# A nanobody against a thioesterase domain: recognizing a charged β-sheet surface

An exposed β-sheet offers a binder little to enclose. On this target, a thioesterase domain-containing protein, the strands and a neighbouring loop mix acidic and basic side chains with scattered nonpolar ones. A binder must displace water from this surface without stranding polar groups or forcing like charges together.

Target sequence: MSTLAIESEFCLDQGFELVDHGEGWTTLACYVRARHANRHGNAHGGLLAALLDTSMGMAVRTSGRVDNLGTASLTVNYLKPARGRIAVHARVRRCGRTLAFCEAEARNGDDDVVATASAVFAVAPGAV

Starting nanobody: QVKLQQSGGGLVQPGGSLRLSCAASESLHYFYTMGWYRQAPGNQRELVATIIVAVGIKYADSVKGRFTISRDNAKNTVYLQMNNLEPGDTAVYYCNLKRGRIGEPREEYWGQGTQVTVSS

Predicted starting complex, target first:
């Protein structure tokens, strides 16, 4: 895979954007729209969880050494209501032969952390 | 060690304009926040403007509509265009860049400061 891109129809339908990436990390963004939000205009926790999960999962793919087989666990702490444009910064904390461990944080337009996350992904060695 | 070199300050009449520059010794690509603060004598340092990468730009209420923050990634330089300057804008202006993704050492860098004086 020569170019990292968001390919999931679900993620594209939500308007997830890959803003930047490097070895072991990604930055994604999403603008919270009415369809993503509760009646008060704040992001649904599921939207944030999806953005965080996608960001961490794509960070695993930046290593070039493993295939990401899917999320094994995801933990999200919601710290503040989220509105408007949200950016997620994600990184690989550790990547072994069968598991990758990641962490991420989501920030709003005031540079407040609105959520944090950790995840474990099942992985397999990529090209040998 | 990242170095930030500021330029562009000085003395200006009310209503005038200045552009501040802050050149980084490394690529702006790795910074998640790039901004300007100011400090007048006897006051605490206050945020003027900041770029929050992937999210947007935040301005202090006192400068909205008059100041514009921007950057030039090819020159590794952050700018503050200051228009319609008022005596209350007199201060030392500092650029501030932050990097360090989650789980990395958090690093914050400050420029040396530049005096902006708006005569009354």
């Amino acid at each position: 895979m020569s170019t990292l891109a968001i390919e999931s129809e679900f993620c594209l339908d939500q308007g997830f954007e890959l803003v930047d990436h490097g070895e072991g990390w990604t930055t994604l963004a999403c603008y919270v729209r009415a369809r993503h939000a509760n009646r008060h205009g704040n992001a649904h926790g599921g939207l944030l969880a999806a953005l965080l999960d996608t960001s961490m999962g794509m960070a695993v793919r930046t290593s070039g050494r493993v295939d990401n087989l899917g999320t094994a666990s995801l933990t999200v702490n919601y710290l503040k209501p989220a509105r408007g444009r949200i950016a997620v910064h994600a990184r690989v904390r550790r990547c072994g032969r069968t598991l990758a461990f990641c962490e991420a944080e989501a920030r709003n337009g005031d540079d407040d952390v609105v959520a944090t996350a950790s995840a474990v992904f099942a992985v397999a060695p990529g090209a040998v | 060690q990242v170095k930030l070199q500021q330029s562009g300050g000085g003395l200006v009449q009310p209503g005038g304009s200045l552009r501040l520059s802050c050149a980084a010794s490394e690529s702006l690509h790795y910074f998640y926040t790039m901004g300007w603060y100011r400090q007048a004598p006897g006051n605490q340092r206050e945020l003027v403007a900041t770029i929050i990468v992937a999210v947007g730009i935040k301005y202090a209420d006192s400068v909205k509509g008059r100041f514009t923050i921007s950057r030039d990634n090819a020159k590794n330089t952050v700018y503050l265009q200051m228009n319609n300057l008022e005596p209350g804008d007199t201060a030392v202006y500092y650029c501030n860049l932050k990097r360090g993704r989650i789980g990395e050492p958090r690093e914050e860098y400050w420029g040396q400061g530049t005096q902006v004086t708006v005569s009354s």

Every structure and outcome here comes from prediction, and no affinity has been measured. Residues are numbered sequentially along each chain, without an antibody numbering scheme. Each variant is made from, and compared with, the best design so far, called the incumbent. The first incumbent is the starting nanobody, which has no reliably predicted position on the target.

## 1. I52N/E104Y

I52N in CDR2 and E104Y in CDR3 give a predicted loss. One mutation makes a nonpolar side chain polar, and the other trades a charge for an aromatic ring. Neither parent nor variant docks convincingly, so no contacts explain the difference. The starting design stays.

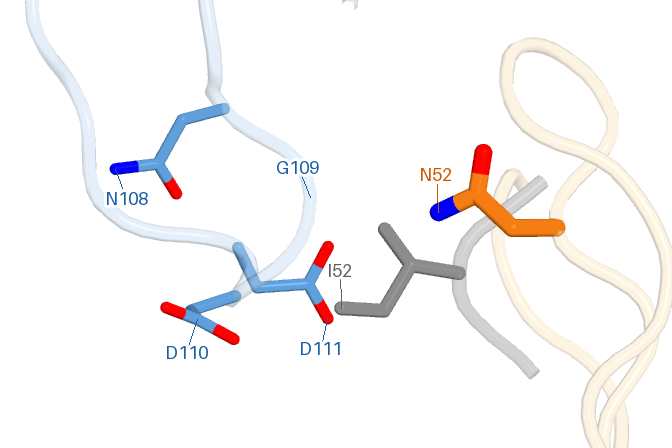
I52N near target N108, G109, D110 and D111, with the old side chain gray, the new one orange and the target's residues blue. In every panel, a dashed line is a polar contact in that particular model; the discussion ignores those that don't recur across predictions.

## 2. V55I/I102L

With V55I in CDR2 and I102L in CDR3, predicted binding is stronger, and the variant becomes the incumbent. A defined complex now emerges. Binder I55 rests against target I86, A87, N108 and G109. Binder L102 lies across target H89, A90, R91, E103, A104 and E105, making a backbone hydrogen bond to E105. Long charged side chains have nonpolar stems, which may let a leucine settle among them. The share of each mutation is unknown.

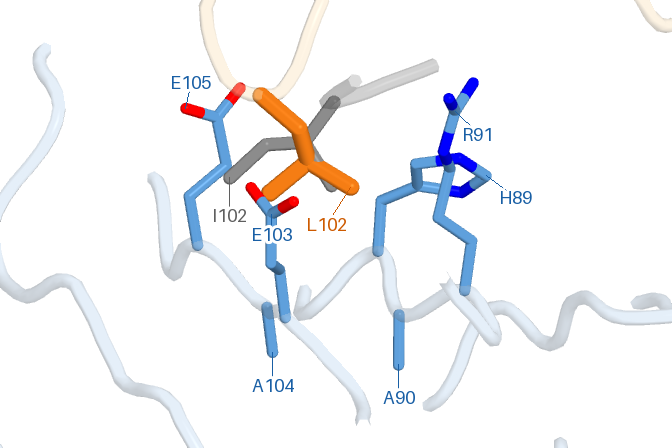
I102L beside target H89, A90, R91 and E103–E105.

## 3. L102Q

The single CDR3 mutation L102Q brings a large predicted loss. The leucine's contacts around target H89, R91 and E105 give way to an uncertain placement of the whole nanobody. Glutamine is similar in size but ends in an amide, which is costly to remove from water. This patch therefore seems to prefer a nonpolar partner despite its charges. Leucine is kept.

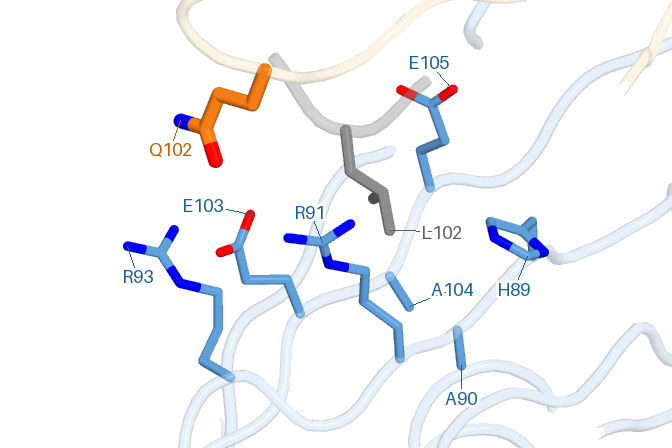
L102Q, with the variant laid onto the earlier pose, near target H89, R91, R93 and E103–E105.

## 4. V53S/I55V/R101P/L102V

Combining V53S and I55V in CDR2 with R101P and L102V in CDR3 sends computed binding sharply down. No dependable complex remains. In the incumbent, which stays, binder V53 grazes target T27 and A87, while binder R101 lies against target H89 and hydrogen-bonds to it. The variant removes that arginine and shortens both I55 and L102, so there are several plausible causes.

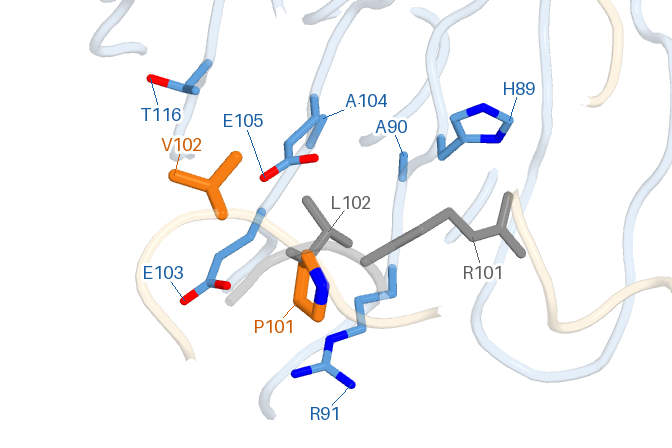
L102V and R101P near target H89, A90, R91, E103–E105 and T116.

## 5. H29V/Y32G/A54N/K58R

H29V and Y32G in CDR1, together with A54N and K58R in CDR2, come out far behind in the prediction and are dropped. All four positions touch the target in the incumbent. H29 hydrogen-bonds to target D20 and leans on W25, and Y32 meets target D111. A54 touches target V19 and makes a backbone hydrogen bond to R85. K58 pairs with target D110 and bonds to the backbone of G109. The variant cannot be placed reliably, and no single mutation can be blamed.

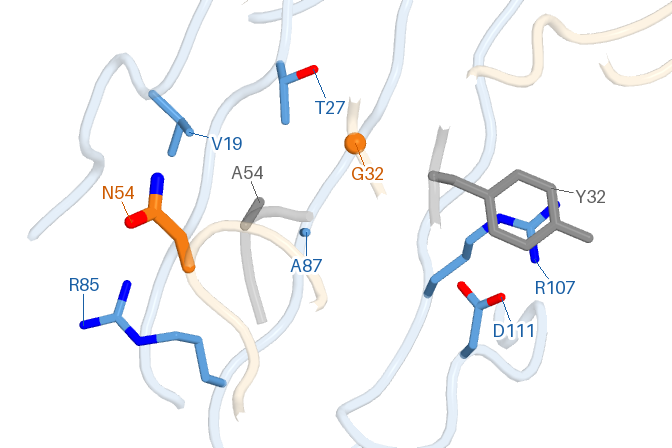
A54N and Y32G near target V19, T27, R85, A87, R107 and D111.

## 6. R101Y/L102Y

R101Y/L102Y, in CDR3, is predicted to be harmful. The arginine's hydrogen bond to target H89 and the leucine's fit across the strands have no clear replacements, because the docking becomes uncertain. Adjacent aromatic rings may be hard to seat here. The incumbent is unchanged.

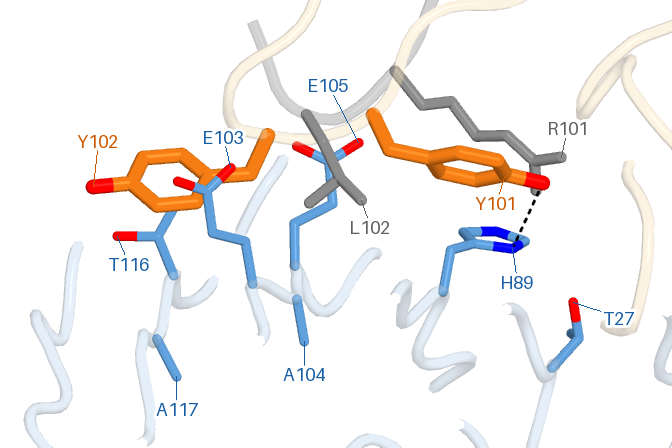
L102Y and R101Y near target T27, H89, E103–E105, T116 and A117.

## 7. Y32V/R101L/L102M/E108D

Y32V in CDR1, with R101L, L102M and E108D in CDR3, yields a predicted gain, and all four are carried forward. The interface rearranges. Binder L101 takes over much of the patch that L102 held, touching target R91 and E103–E105 and making a backbone hydrogen bond to R91. M102 moves to target W25, whose ring suits a flexible, polarizable side chain. V32 meets target H89 and R107, whereas the tyrosine touched D111. Position 108 makes no lasting contact before or after.

Binder T33 now touches target D111, and binder K98 forms a salt bridge with it. Binder R106 leaves the like-charged target R107 and pairs with target E103. Better packing and charge pairing may both contribute.

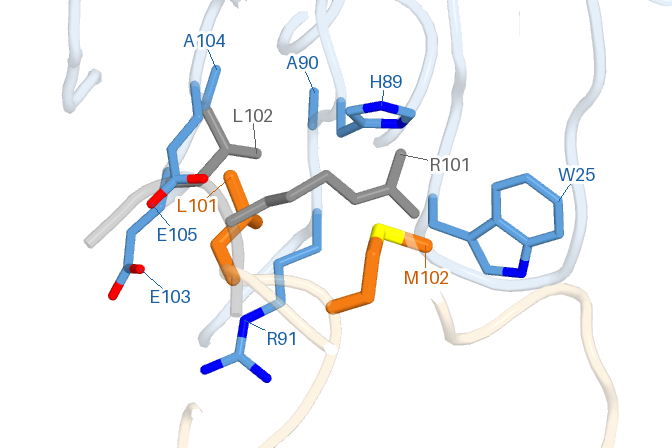
L102M and R101L, with the old binder laid onto the new pose, near target W25, H89, R91 and E103–E105.

## 8. R99P

Computed binding goes up with R99P in CDR3, which joins the incumbent. Neither residue has a persistent contact with the target, but the neighbours shift. Binder L101 moves its backbone hydrogen bond from target R91 to E105 and lets go of target E103 and A104, while M102 gains target R91 and E103. Proline restricts backbone rotation, so it may help by holding the loop in a useful shape.

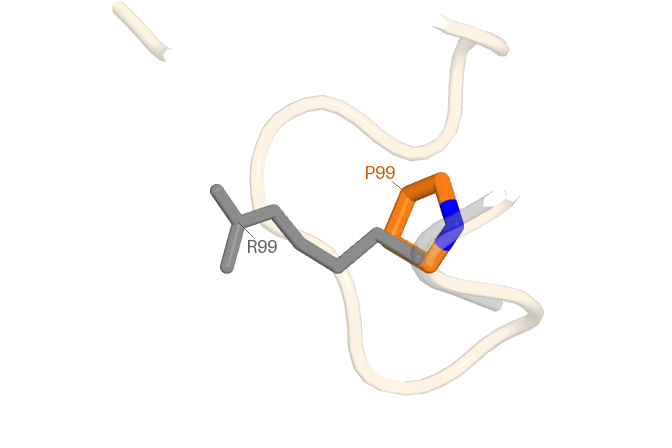
R99P, with no target residue close enough to be drawn.

## 9. H29F/T33I/G100A/R106I

Predicted binding is much weaker for H29F/T33I in CDR1 combined with G100A/R106I in CDR3, so the incumbent stays. F29 touches target W25 as histidine does, and A100, like glycine, only skims the surface. I33 still meets target D111 but lacks threonine's hydrogen-bonding hydroxyl. The salt bridges from binder K98 to target D111 and binder E104 to target R93 also vanish. These polar losses may outweigh any relief from removing binder R106, which by now sits near target R93.

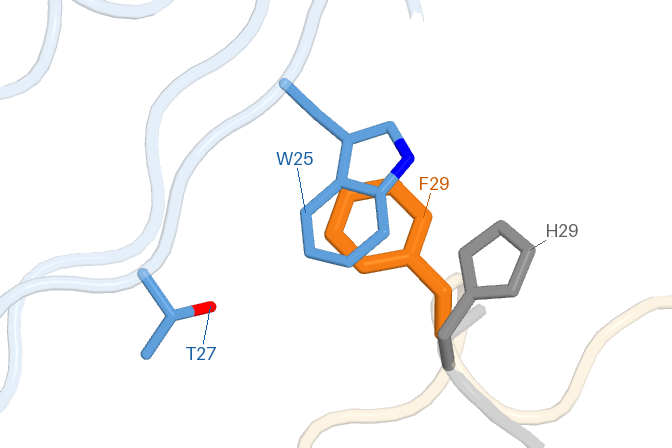
H29F near target W25 and T27.

## 10. H29F/L101H

Pairing H29F in CDR1 with L101H in CDR3 produces a large predicted loss, and neither is kept. F29 again touches target W25. H101 retains the backbone hydrogen bond to target E105 but loses leucine's packing against E105 and V113, and binder E104 parts from target R93. A polar ring may be a poor substitute for an aliphatic side chain, although H29F could also be responsible.

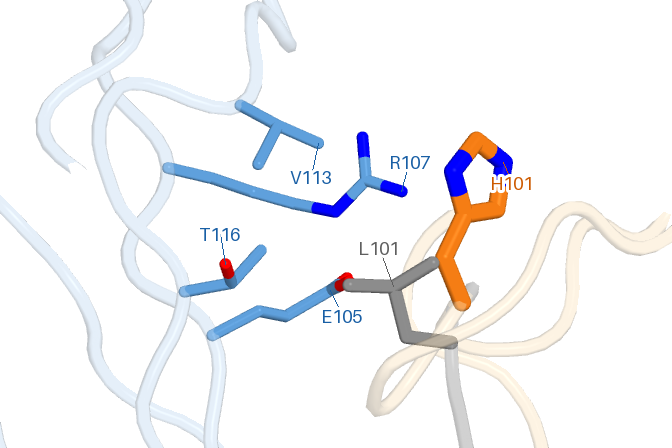
L101H near target E105, R107, V113 and T116.

## 11. I55G/E104R

I55G in CDR2 with E104R in CDR3 falls far behind in the prediction and is discarded. The model no longer settles on a binding position. Glycine removes the side chain that covers target A87, N108 and G109, while arginine reverses the charge that pairs with target R93. Either could be enough.

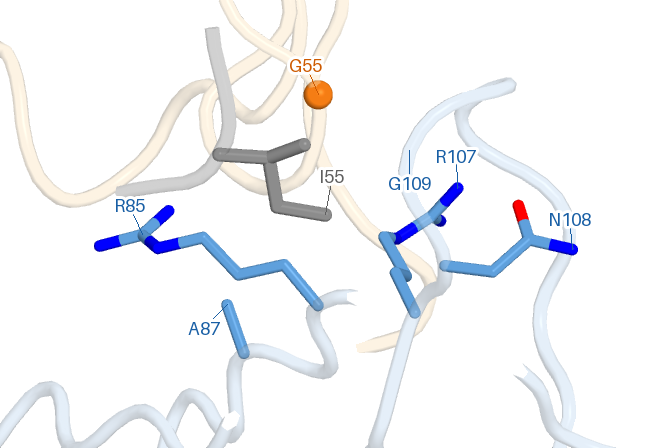
I55G near target R85, A87 and R107–G109.

## 12. V32F/L101Y

For V32F in CDR1 and L101Y in CDR3, computed binding drops steeply, leaving the incumbent in place. F32 keeps target H89 and R107 and adds E105. Y101 holds its backbone hydrogen bond but exchanges packing on target E105 and V113 for T116. The salt bridges of binder K98 and E104 both break, which suggests that the larger rings displace the surrounding loops.

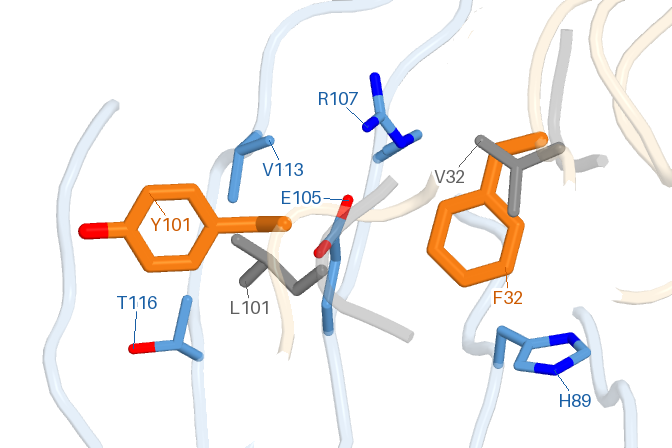
L101Y and V32F near target H89, E105, R107, V113 and T116.

## 13. K58N/K98E/G100E/L101P

K58N in CDR2, with K98E, G100E and L101P in CDR3, is predicted to be very harmful and is not retained. No trustworthy complex forms. The incumbent's K58 and K98 pair with target D110 and D111, respectively; the variant neutralizes one lysine and reverses the other's charge. It also adds an acid near target E105 and replaces L101 with proline, which cannot donate a backbone hydrogen bond. These effects cannot be separated.

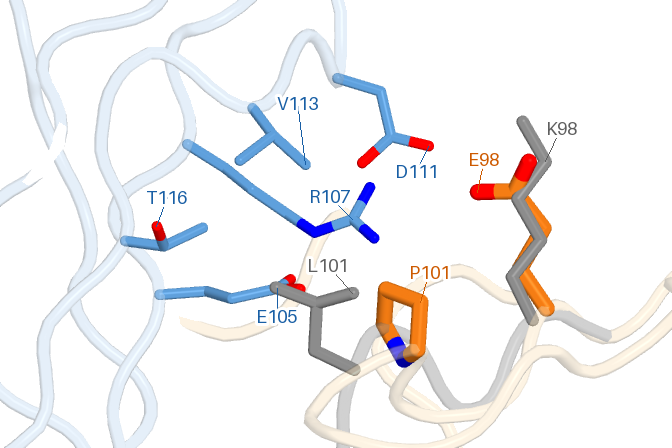
L101P and K98E near target E105, R107, D111, V113 and T116.

## 14. I55L/G100N

I55L in CDR2 and G100N in CDR3 make predicted binding much weaker, and the incumbent stands. L55 keeps isoleucine's partners and adds target R85, I86 and R107. N100 reaches target H89, where glycine only brushed E105 and R107. Elsewhere, binder T33 loses its packing against target D111, M102 leaves target R91, and binder R106 approaches target R107. Broader local contact apparently comes at the expense of the overall fit.

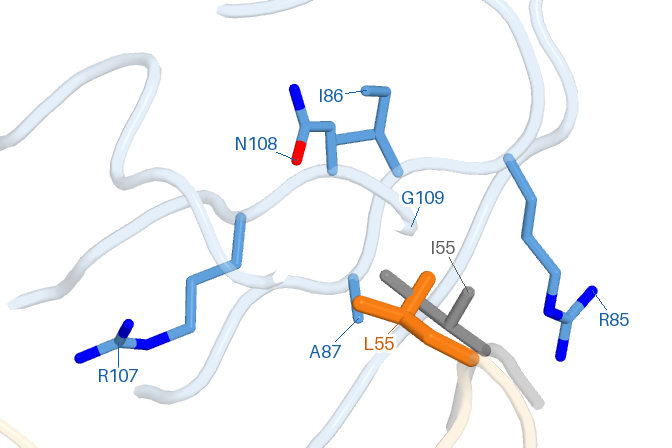
I55L near target R85–A87 and R107–G109.

## 15. V32Y

V32Y restores the original CDR1 residue and gives a large predicted loss. Tyrosine touches target H89 and R107, as valine does. However, target D111 loses its packing with binder T33 and its salt bridge with K98, and binder L101 loses its backbone hydrogen bond to target E105. This lone mutation shows that the model prefers valine in this background, probably because it leaves room for its neighbours. Valine stays.

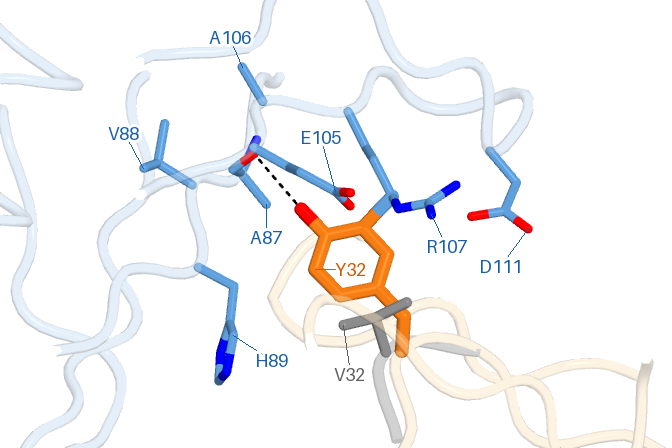
V32Y near target A87, H89, E105, R107 and D111.

## 16. L101V/R106A

The CDR3 pair L101V/R106A comes out ahead in the prediction and becomes the incumbent. Whereas leucine touches target E105 and V113, V101 nestles against H89 and E103–E105, with backbone hydrogen bonds to both R91 and E105. Valine's preference for extended backbone shapes may help. Binder A106 makes no lasting contact, but it removes a positive charge near target R93. Binder E104 gains a salt bridge with target R91, and M102 shifts from target R91 and E103 back to W25. Either mutation could account for the gain.

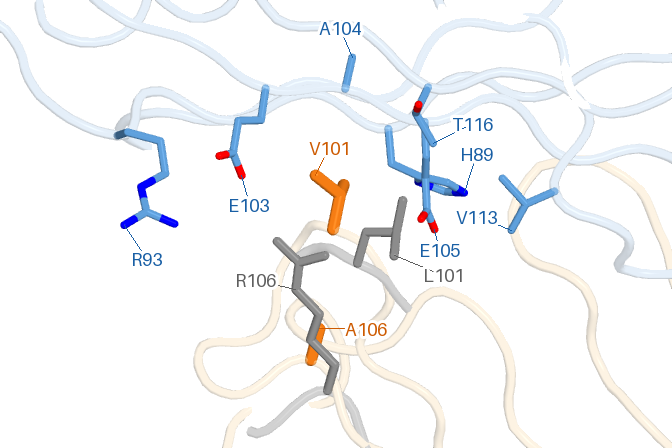
L101V and R106A near target H89, R93, E103–E105, V113 and T116.

## 17. M102V

With M102V in CDR3, computed binding goes down. Methionine rests on target W25, whereas V102 moves to target E103–E105 and T116 and makes a backbone hydrogen bond to E105. Binder V101 loses target H89, E103 and its bond to R91. The new valine seems to compete for its neighbour's patch while leaving the tryptophan behind. Methionine is retained.

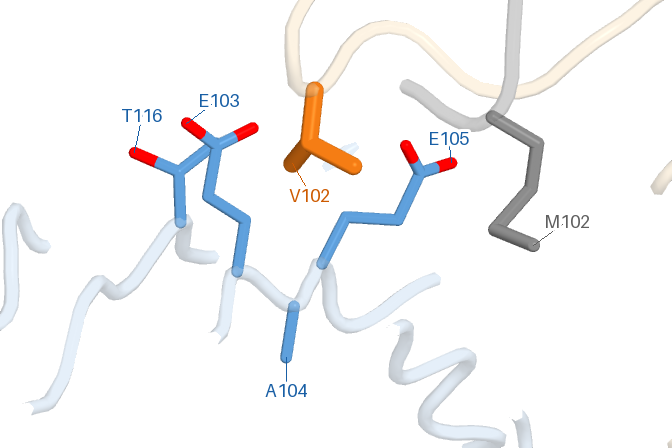
M102V, with the old binder laid onto the new pose, near target E103–E105 and T116.

## The resulting design

Variant 16 is the best overall. It carries Y32V/V55I/R99P/L101V/I102M/R106A/E108D in the sense of its successive mutations, with position 101 running from the original arginine through leucine to valine. Its predicted binding is far stronger than that of the start, and its interface is modelled with confidence.

Final nanobody: QVKLQQSGGGLVQPGGSLRLSCAASESLHYFVTMGWYRQAPGNQRELVATIIVAIGIKYADSVKGRFTISRDNAKNTVYLQMNNLEPGDTAVYYCNLKPGVMGEPAEDYWGQGTQVTVSS

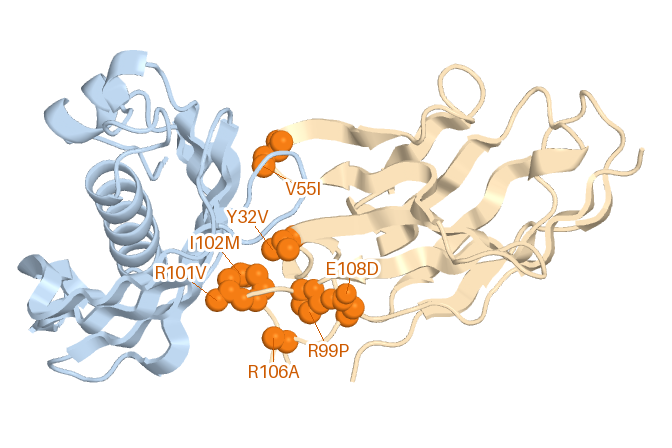
The final complex, with the target pale blue, the binder pale orange and side chains that differ from the start shown as orange spheres.

## What this target wants from a binder

The predictions favor a nonpolar centre with charge pairs around it. A compact aliphatic residue at binder position 101 covers target H89 and E103–E105 while its backbone bonds to the strands. Methionine at 102 reaches target W25, valine at 32 fits against H89 and R107, and isoleucine at 55 covers A87, N108 and G109. Proline at 99 appears to help indirectly. Binder I52, V53 and A54 add contacts with target D111, H89 and V19, respectively, and A54 makes a backbone hydrogen bond to R85.

At the rim, the favored design sets binder K58 and K98 against target D110 and D111, and binder E104 against target R91 and R93. Binder H29 hydrogen-bonds to target D20, and T33 to D111. These positions were changed only in combinations, so their individual importance is inferred.

The predictions disfavor tyrosine at 32, valine at 102 in the final background, and glutamine at 102 when it occupies the strand patch. With less certainty, they argue against rings at 101, reversed charges at 98 or 104, and a positive charge near the target's arginines. Extra contacts at one position are a poor guide when they cost the hydrogen bonds and salt bridges nearby.